Designing a minibinder against a cyanobacterial NUDIX hydrolase

The binder covers a patch of a NUDIX hydrolase from Cyanophyceae made largely of loops, with several strands and part of a helix alongside. Glutamates lie among hydrophobic side chains, histidines and arginines. The binder has 77 residues and meets this surface mainly with its first and fourth helices.

Target sequence, possibly one domain of the protein: MPIQVAIAILCQDNQFLMQLRDNIPEIIYPGHWAFFGGHLELEEPPAAAVRRELAEEIGHVPSQLSLFKSYDDDHVIRHVFYAPLTVSIDALELNEGWDMGFFTLEDVHRGDRYSERAGKVCPLGALHQQILLDFWEHNRLLG

Starting binder: SRREQKYRLTLVAFPAYLAYDYYLRYGPDDPDYRYYLREMREAPAFREALRYARGFGVKVRSYRDLAEYLYYWKLAQ

Predicted starting complex, target first:
């Protein structure tokens, strides 16, 4: 079985809610903005995994989650879901990560965003940036 | 808990990632590859990581096999 993860694009007001990863050297992309999500458990469907991860990480699971695309690079399959975020960020609980915040499209193109918790501008990883740009291009007709 | 397990696995995956990265770039005789492969093997949660990989059906026949699995496991996060 290839390694599989499920991640979520959470949309509100044409912006994307992202997580700032903890700034510790042992994790991948420390101190970078990234999607919420995580690894599938054994025999776990991707949709179940993304719902489980959202419940754990922000204490909220959107009622509608749709698969956007599965990115397969022969070693890892990344199942990318999207959902409208219909609650205020104030209703969320950040249970994992250093910070969370909304990216505008300009922020996505620039590839970084200021974090109040970190007290500095933090980068968006190139892979995550590309996934957001792919999503925006695919869904520009919705808005 | 799943979060505690993920953290323990991450501590094994850290040296594993470095080992496999050096292996890919410089080959099996590279001293940094050998050093970090030893670090992976000696990590407190090494046996837990081995069981985790095997639970997904990964055939681990060498320390390099586990390092390769954990390399991609770490990249997937």
């Amino acid at each position: 079985m290839p390694i599989q993860v499920a991640i979520a694009i959470l949309c509100q007001d044409n912006q994307f809610l992202m997580q700032l990863r903890d700034n510790i050297p042992e994790i991948i992309y420390p101190g970078h903005w990234a999607f919420f999500g995580g690894h599938l458990e054994l025999e776990e469907p991707p949709a179940a995994a993304v719902r489980r991860e959202l419940a754990e990480e922000i204490g909220h699971v959107p009622s509608q989650l749709s698969l956007f695309k599965s990115y397969d690079d022969d070693h890892v399959i990344r199942h990318v879901f999207y959902a409208p975020l219909t609650v205020s960020i104030d209703a969320l609980e950040l249970n994992e990560g250093w910070d969370m915040g909304f990216f505008t499209l300009e922020d996505v193109h620039r590839g970084d965003r200021y974090s109040e918790r970190a007290g500095k501008v933090c980068p968006l990883g190139a892979l995550h940036q590309q996934i957001l740009l792919d999503f925006w291009e695919h869904n520009r007709l919705l808005g | 808990s799943r979060r505690e397990q993920k953290y323990r696995l991450t501590l094994v995956a850290f040296p594993a990632y470095l080992a496999y990265d050096y292996y890919l770039r410089y080959g099996p005789d590279d001293p940094d590859y050998r050093y970090y492969l030893r670090e992976m093997r000696e990590a407190p949660a090494f046996r837990e990581a081995l069981r985790y990989a095997r639970g997904f059906g990964v055939k681990v026949r060498s320390y390099r096999d586990l390092a390769e699995y954990l390399y991609y496991w770490k990249l997937a996060q």

Every structure and outcome here comes from computation, with nothing measured by experiment. Mutations are always in the binder, and each variant is built on and compared with the reference, the best design so far.

1. Q5R and G55R change Gln5 in the binder's first helix, which has no steady target contact, and Gly55 in its third, which grazes the target's Leu42. Does the variant hold on as well as before? Yes, and it is predicted to hold better. Arg5 forms a salt bridge with the target's Glu41, while Arg55 still only grazes Leu42 and the binder's Thr10 loses the target's Ile27. The new charge pair is the likeliest reason, though the mutations are not tested apart. Both enter the reference.

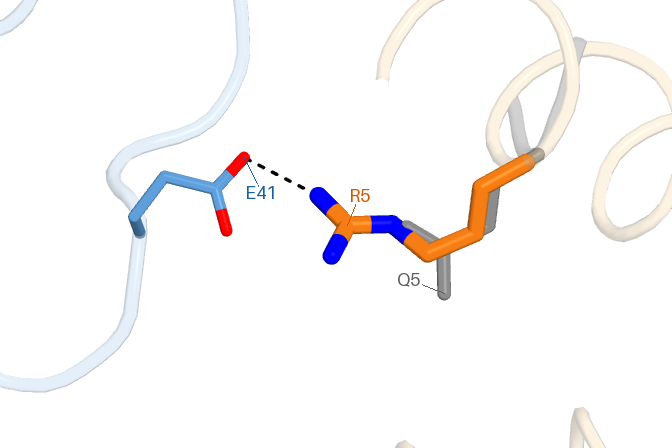
Q5R beside the target's Glu41, with the old side chain gray, the new one orange and target residues blue. Dashes in these pictures mark polar contacts in a single prediction; some don't hold up in repeat predictions, and the text doesn't count them.

2. The binder's Phe14 rests on the target's Pro25 and Glu26. In the fourth helix, Lys74 hydrogen-bonds to the backbone of Glu26, Leu75 bonds through its backbone to the target's Arg78, and both touch its Ile28. Do F14Q, K74V and L75I raise, lower or preserve binding? They are predicted to lower it sharply, and the variant cannot be placed reliably on the target. Losing an aromatic ring may matter, as may adding β-branched residues, which suit helices poorly.

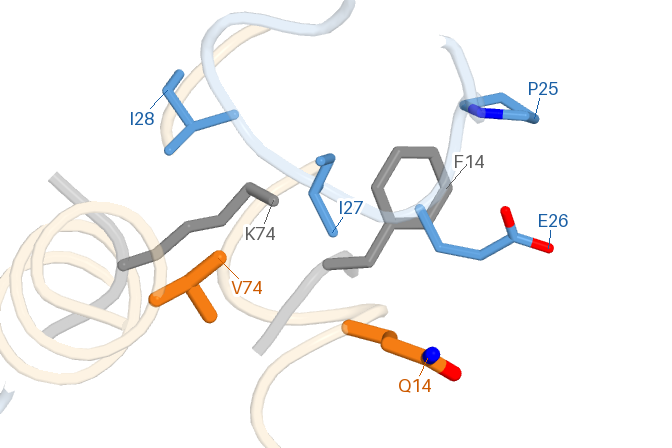
F14Q and K74V with the target's Pro25, Glu26, Ile27 and Ile28.

3. Y7R, D32E and A45G fall in the binder's first helix, its second helix and a loop, where none of the old residues keeps a target contact. Do they reduce affinity? No, predicted affinity increases. The new residues make no steady contacts either, so contacts do not explain the gain. All three are carried forward.

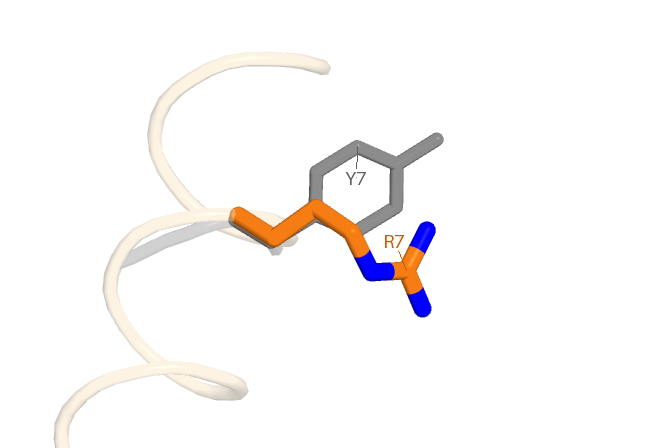
Y7R, with no target residue near enough to be drawn.

4. The binder's Arg2 pairs with the target's Glu56 and lies against its Arg52, Arg5 pairs with its Glu41, and the terminal Gln77 brushes its Arg21, Ile27, Ile28 and His39. With R2E, R5Q and Q77R, is the hold as good as before? No, it is computed to be far weaker. Glu2 pairs with Arg52 but sits near Glu41 and Glu56, and Gln5 makes no bridge. Arg77 gains hydrogen bonds and salt bridges to the target's Glu57 and Glu96, though it approaches the like-charged Arg21. Removing positive charge from the first helix probably costs more than the tail gains.

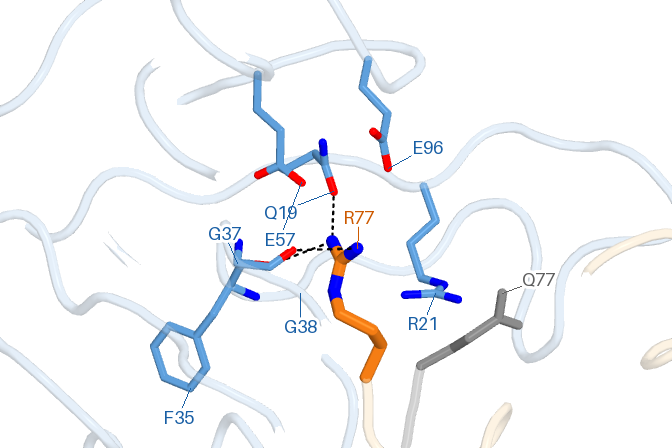
Q77R among target residues including Gln19, Arg21, Glu57 and Glu96.

5. Arg3, in the binder's first helix, only just reaches the target's Asn95. Does R3N raise, lower or preserve binding? It lowers predicted binding. Asn3 has no steady contact, although the binder's Lys74 and Leu75 pick up the target's Ile27 and Ile28, respectively. So faint a contact explains little, but arginine's reach and charge may help near this acidic surface.

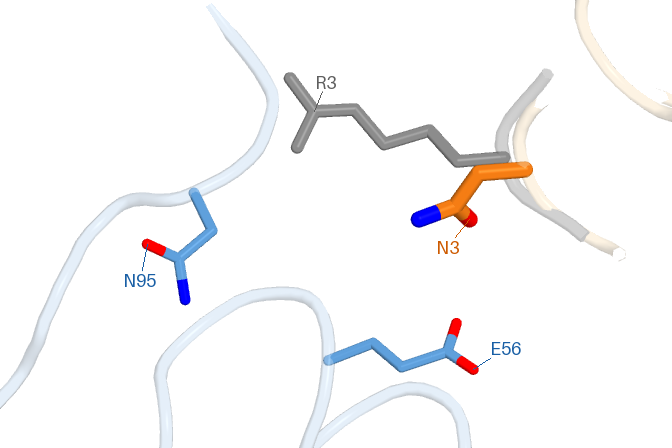
R3N with the target's Glu56 and Asn95.

6. R2Y replaces the binder's arginine that bridges to the target's Glu56, and F56W enlarges the third-helix ring lying on the target's Glu41 and Leu42. Does affinity fall? Yes, the predicted drop is large. Tyr2 lies against the target's Glu41, Arg52 and Glu53, hydrogen-bonding to the last. Trp56 adds the target's Leu40, and the binder's Arg3 takes over the bridge to Glu56. The added contacts do not explain the drop; the lost charge or the bulkier ring may be responsible.

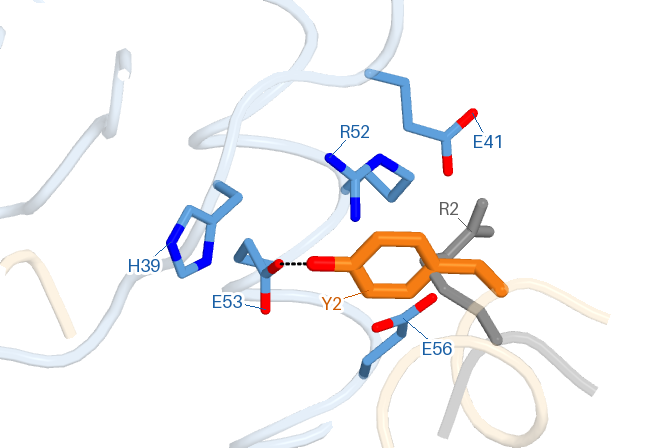
R2Y with the target's His39, Glu41, Arg52, Glu53 and Glu56.

7. The binder's Lys6 pairs with the target's Glu96, Phe14 covers its Pro25 and Glu26, and Ala76 meets its Val76. After K6R, F14M and A76P, does the binder hold on as well? No, the predicted hold is much poorer, and no dependable bound arrangement emerges. Proline lacks the backbone NH that a helix uses and may distort the end of the fourth helix, but the other mutations could contribute too.

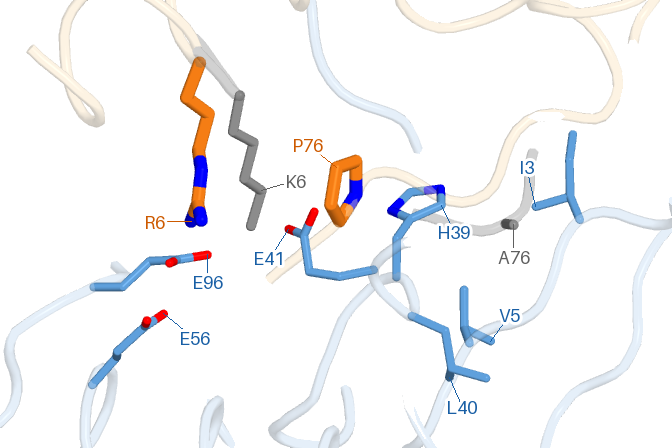
A76P and K6R laid onto the earlier design's pose, near target residues including Ile3, Val5, His39 and Glu96.

8. The binder's Leu11 skims the target's Glu26, Tyr17 leans on its Ile28, and Phe56 covers its Glu41 and Leu42. Which way do L11I, Y17R and F56D move binding? Steeply down, in the prediction. Ile11 meets the target's Ile24, but Arg17 only brushes its Tyr29, Asp56 scarcely reaches its Met1 and Leu42, and the binder's Phe14 loses Glu26. Giving up aromatic packing, and putting an acid near Glu41, are plausible causes.

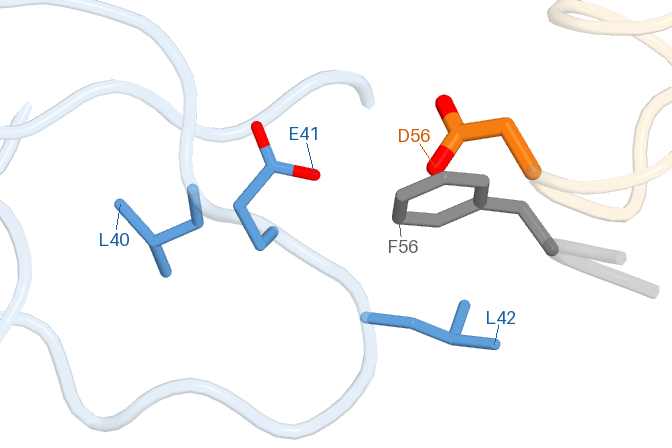
F56D with the target's Leu40, Glu41 and Leu42.

9. Thr10, in the binder's first helix, sits against the target's Glu26. Does T10W reduce affinity? Yes, computed affinity decreases greatly. Trp10 contacts the target's Ile27 in place of Glu26, and the binder's Leu75 gains its Ile28. Since this mutation stands alone, it suggests that there is too little room for so large a ring between the helix and the target loop.

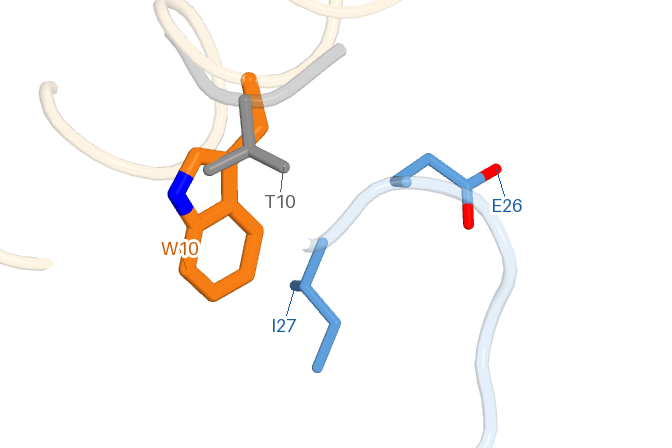
T10W with the target's Glu26 and Ile27.

10. R3K, T10V and F14S alter the binder's light touch on the target's Asn95, its threonine against Glu26, and its ring over Pro25 and Glu26. Does the variant hold on as well? No, it is expected to hold less well. Lys3 has no steady contact, Val10 and Ser14 hardly reach Glu26, and the binder's Trp73 loses a hydrogen bond to the target's His39. Thinner coverage of the loop around Glu26 is a reasonable explanation.

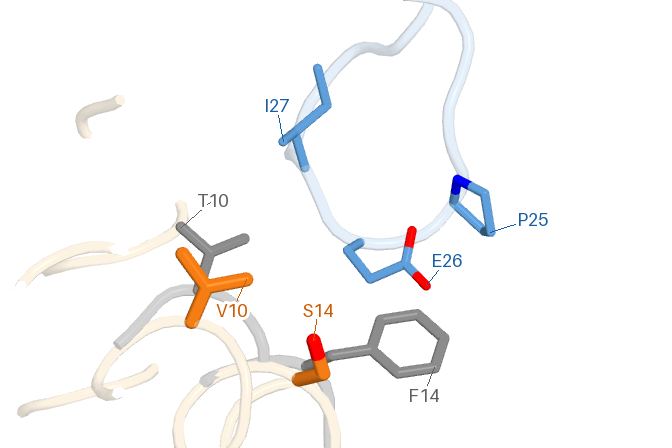
F14S and T10V with the target's Pro25, Glu26 and Ile27.

11. In the binder's fourth helix, Trp73 lies against the target's Ile3 and His39 and hydrogen-bonds to the histidine, while Ala76 touches the target's Val76. Do W73L and A76V raise, lower or preserve binding? Predicted binding falls heavily, and the model finds no convincing placement. Leucine has neither tryptophan's broad face nor its ring NH, and valine may crowd the space that alanine fits.

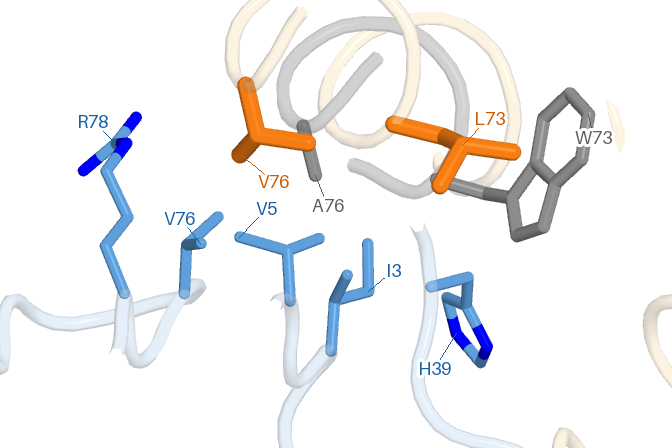
A76V and W73L with the target's Ile3, Val5, His39, Val76 and Arg78.

12. F14M removes the binder's ring over the target's Pro25 and Glu26, and Y69F removes a hydroxyl from the fourth-helix ring on the target's Ile3. Does affinity suffer? Yes, severely, as modelled. Phe69 keeps Ile3, but Met14 keeps only Glu26. The binder's Phe56 also loses the target's Glu41 and Leu42, while Arg2 gains a bridge to its Glu53. A flexible methionine may cover proline less well than a flat ring, though Y69F cannot be ruled out.

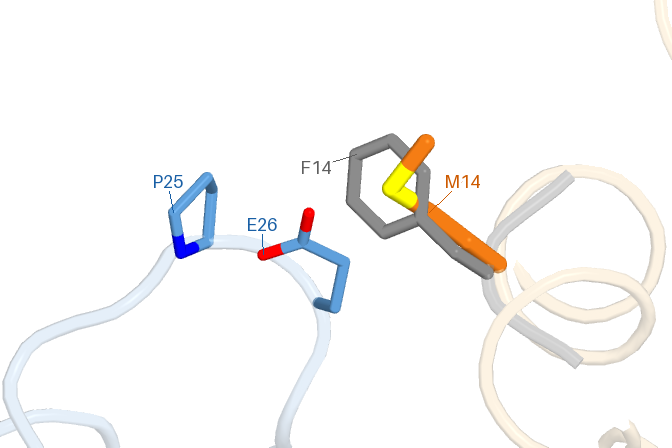
F14M with the target's Pro25 and Glu26.

13. K6E reverses the binder's charge that pairs with the target's Glu96, and F56L shrinks the side chain on the target's Glu41 and Leu42. Is the hold as good as before? No, it is predicted to be far weaker. Glu6 loses the bridge and lies near the target's Glu41 and Glu53, while Leu56 retains only Leu42. Repulsion among the acids probably contributes, despite a new bridge from the binder's Arg2 to Glu53.

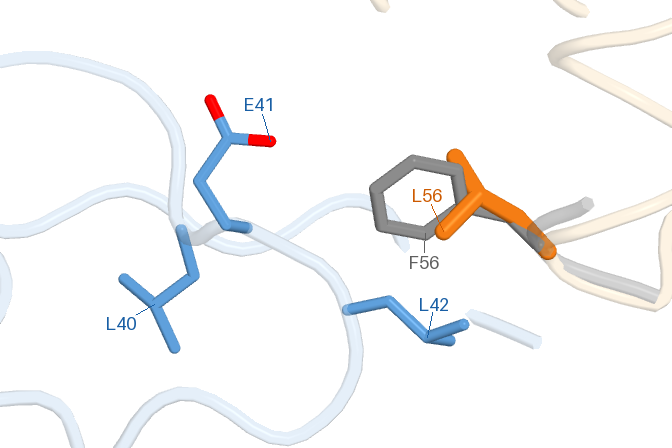
F56L with the target's Leu40, Glu41 and Leu42.

14. The binder's Lys74 hydrogen-bonds to the backbone of the target's Glu26. Does K74W raise, lower or preserve binding? It raises predicted binding by a large margin. Trp74 keeps a hydrogen bond to that backbone and spreads over the target's Glu26, Ile27 and Ile28, although the binder's Tyr17 loses Ile28. Tryptophan seems to suit this spot because it offers both a hydrogen-bond donor and a broad nonpolar face for the isoleucines. This variant becomes the reference.

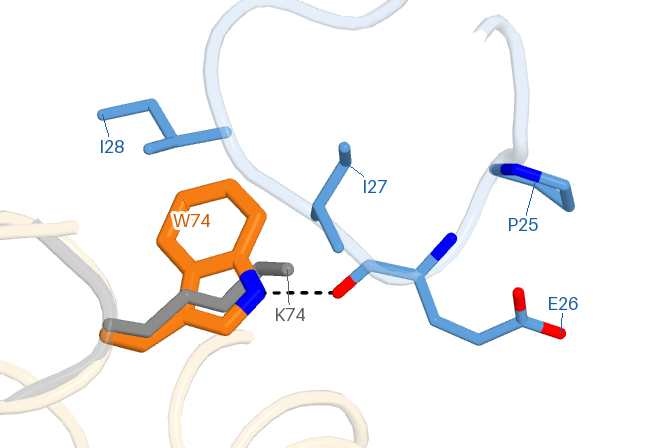
K74W with the target's Pro25, Glu26, Ile27 and Ile28.

15. In this reference the binder's Arg7 forms a salt bridge with the target's Glu26. Phe56 still covers the target's Glu41 and Leu42, and Trp73 its Ile3 and His39. Do R7N, F56L and W73T reduce affinity? Yes, the computed decrease is large, and where the variant sits is uncertain. A charge and two rings go together, probably weakening separate parts of the interface at once.

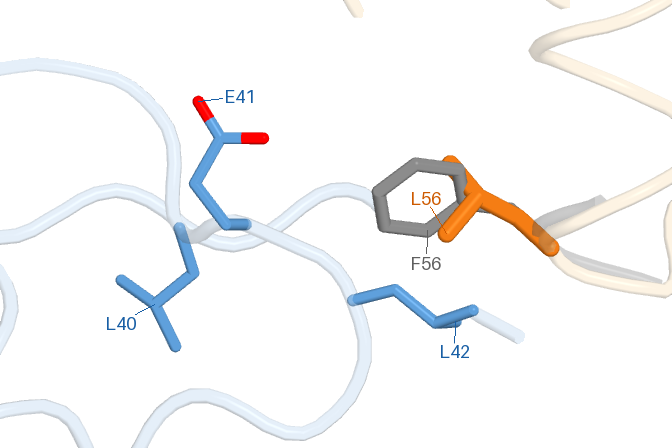
F56L laid onto the earlier design's pose, with the target's Leu40, Glu41 and Leu42.

16. The binder's Arg2 bridges to the target's Glu41 and Glu56, Arg7 bridges to its Glu26, and Trp74 covers Glu26 through Ile28. With R2G, R7N and W74N, does the binder hold on as well? No, its modelled hold is much worse. Gly2 and Asn7 make no steady contacts, and Asn74 keeps only Ile28. The binder's Phe14 and Tyr17 gain contacts on that loop, but Thr10 loses Glu26 and Trp73 loses the target's Ile3. The shift apparently cannot make up for the missing bridges and ring.

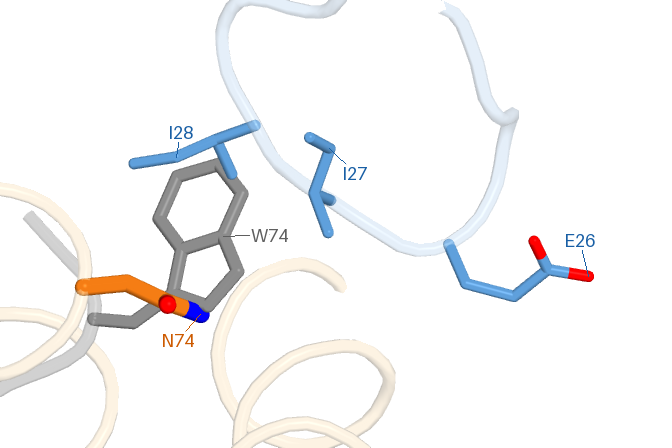
W74N with the target's Glu26, Ile27 and Ile28.

17. Gln77, at the binder's tip, lightly touches the target's Arg21, Ile27, Ile28 and His39. Does Q77E raise, lower or preserve binding? It roughly preserves predicted binding. Glu77 lies against His39, hydrogen-bonds to it, and bonds through its backbone to Arg21. Bonds at a mobile chain end may do little more than replace those to water. The reference stays as it is.

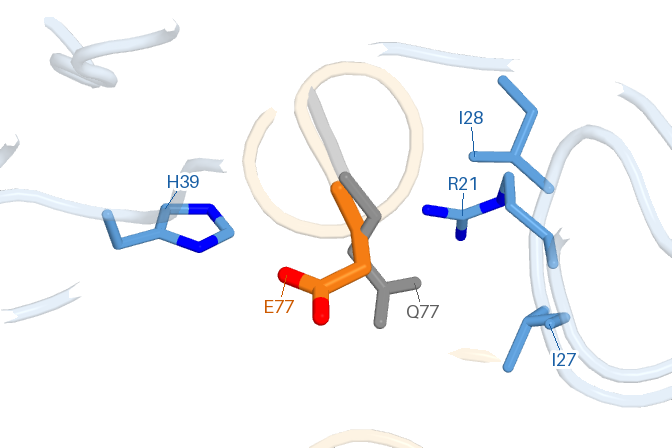
Q77E with the target's Arg21, Ile27, Ile28 and His39.

The best design is variant 14, which carries Q5R, Y7R, D32E, A45G, G55R and K74W. It is predicted to bind far better than the starting binder, and its interface is modelled with confidence.

Final binder: SRRERKRRLTLVAFPAYLAYDYYLRYGPDDPEYRYYLREMREAPGFREALRYARRFGVKVRSYRDLAEYLYYWWLAQ

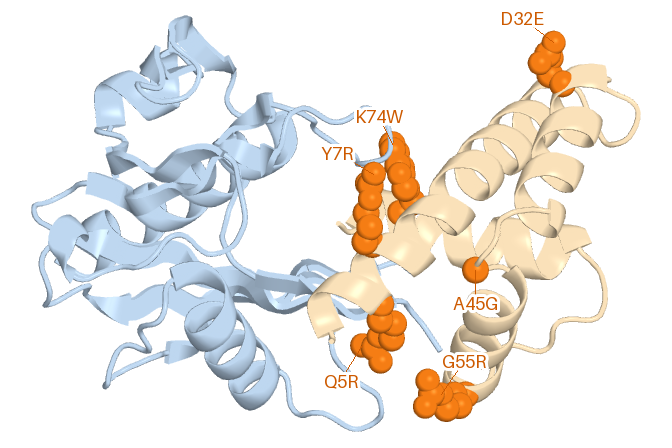
The final complex, with the target pale blue, the binder pale orange and side chains that differ from the start as orange spheres.

What does this target want from a binder? The predictions favor positive charge along the first helix: Arg2 and Arg5 toward the target's Glu41, with Arg2 also reaching Glu56, Lys6 toward its Glu96, and Arg7 toward its Glu26. Arginine also fares better than asparagine at binder position 3. Over the target's loop from Pro25 to Ile28, they favor tryptophan at binder position 74, the clearest single gain, with Phe14 and a compact Thr10 nearby.

Elsewhere the favored binder keeps Trp73 on the target's Ile3 and His39, Phe56 on its Glu41 and Leu42, Tyr69 on its Ile3, Tyr72 on its His75, and a small Ala76 on its Val76. The evidence is less direct here, as for Phe14 and most of the charges, because these residues change only alongside others or not at all. The predictions argue against acids at binder positions 2 and 6, tryptophan at 10, and replacing the rings at 14, 56, 73 or 74. Extra contacts alone, as at position 77, do not ensure better predicted binding.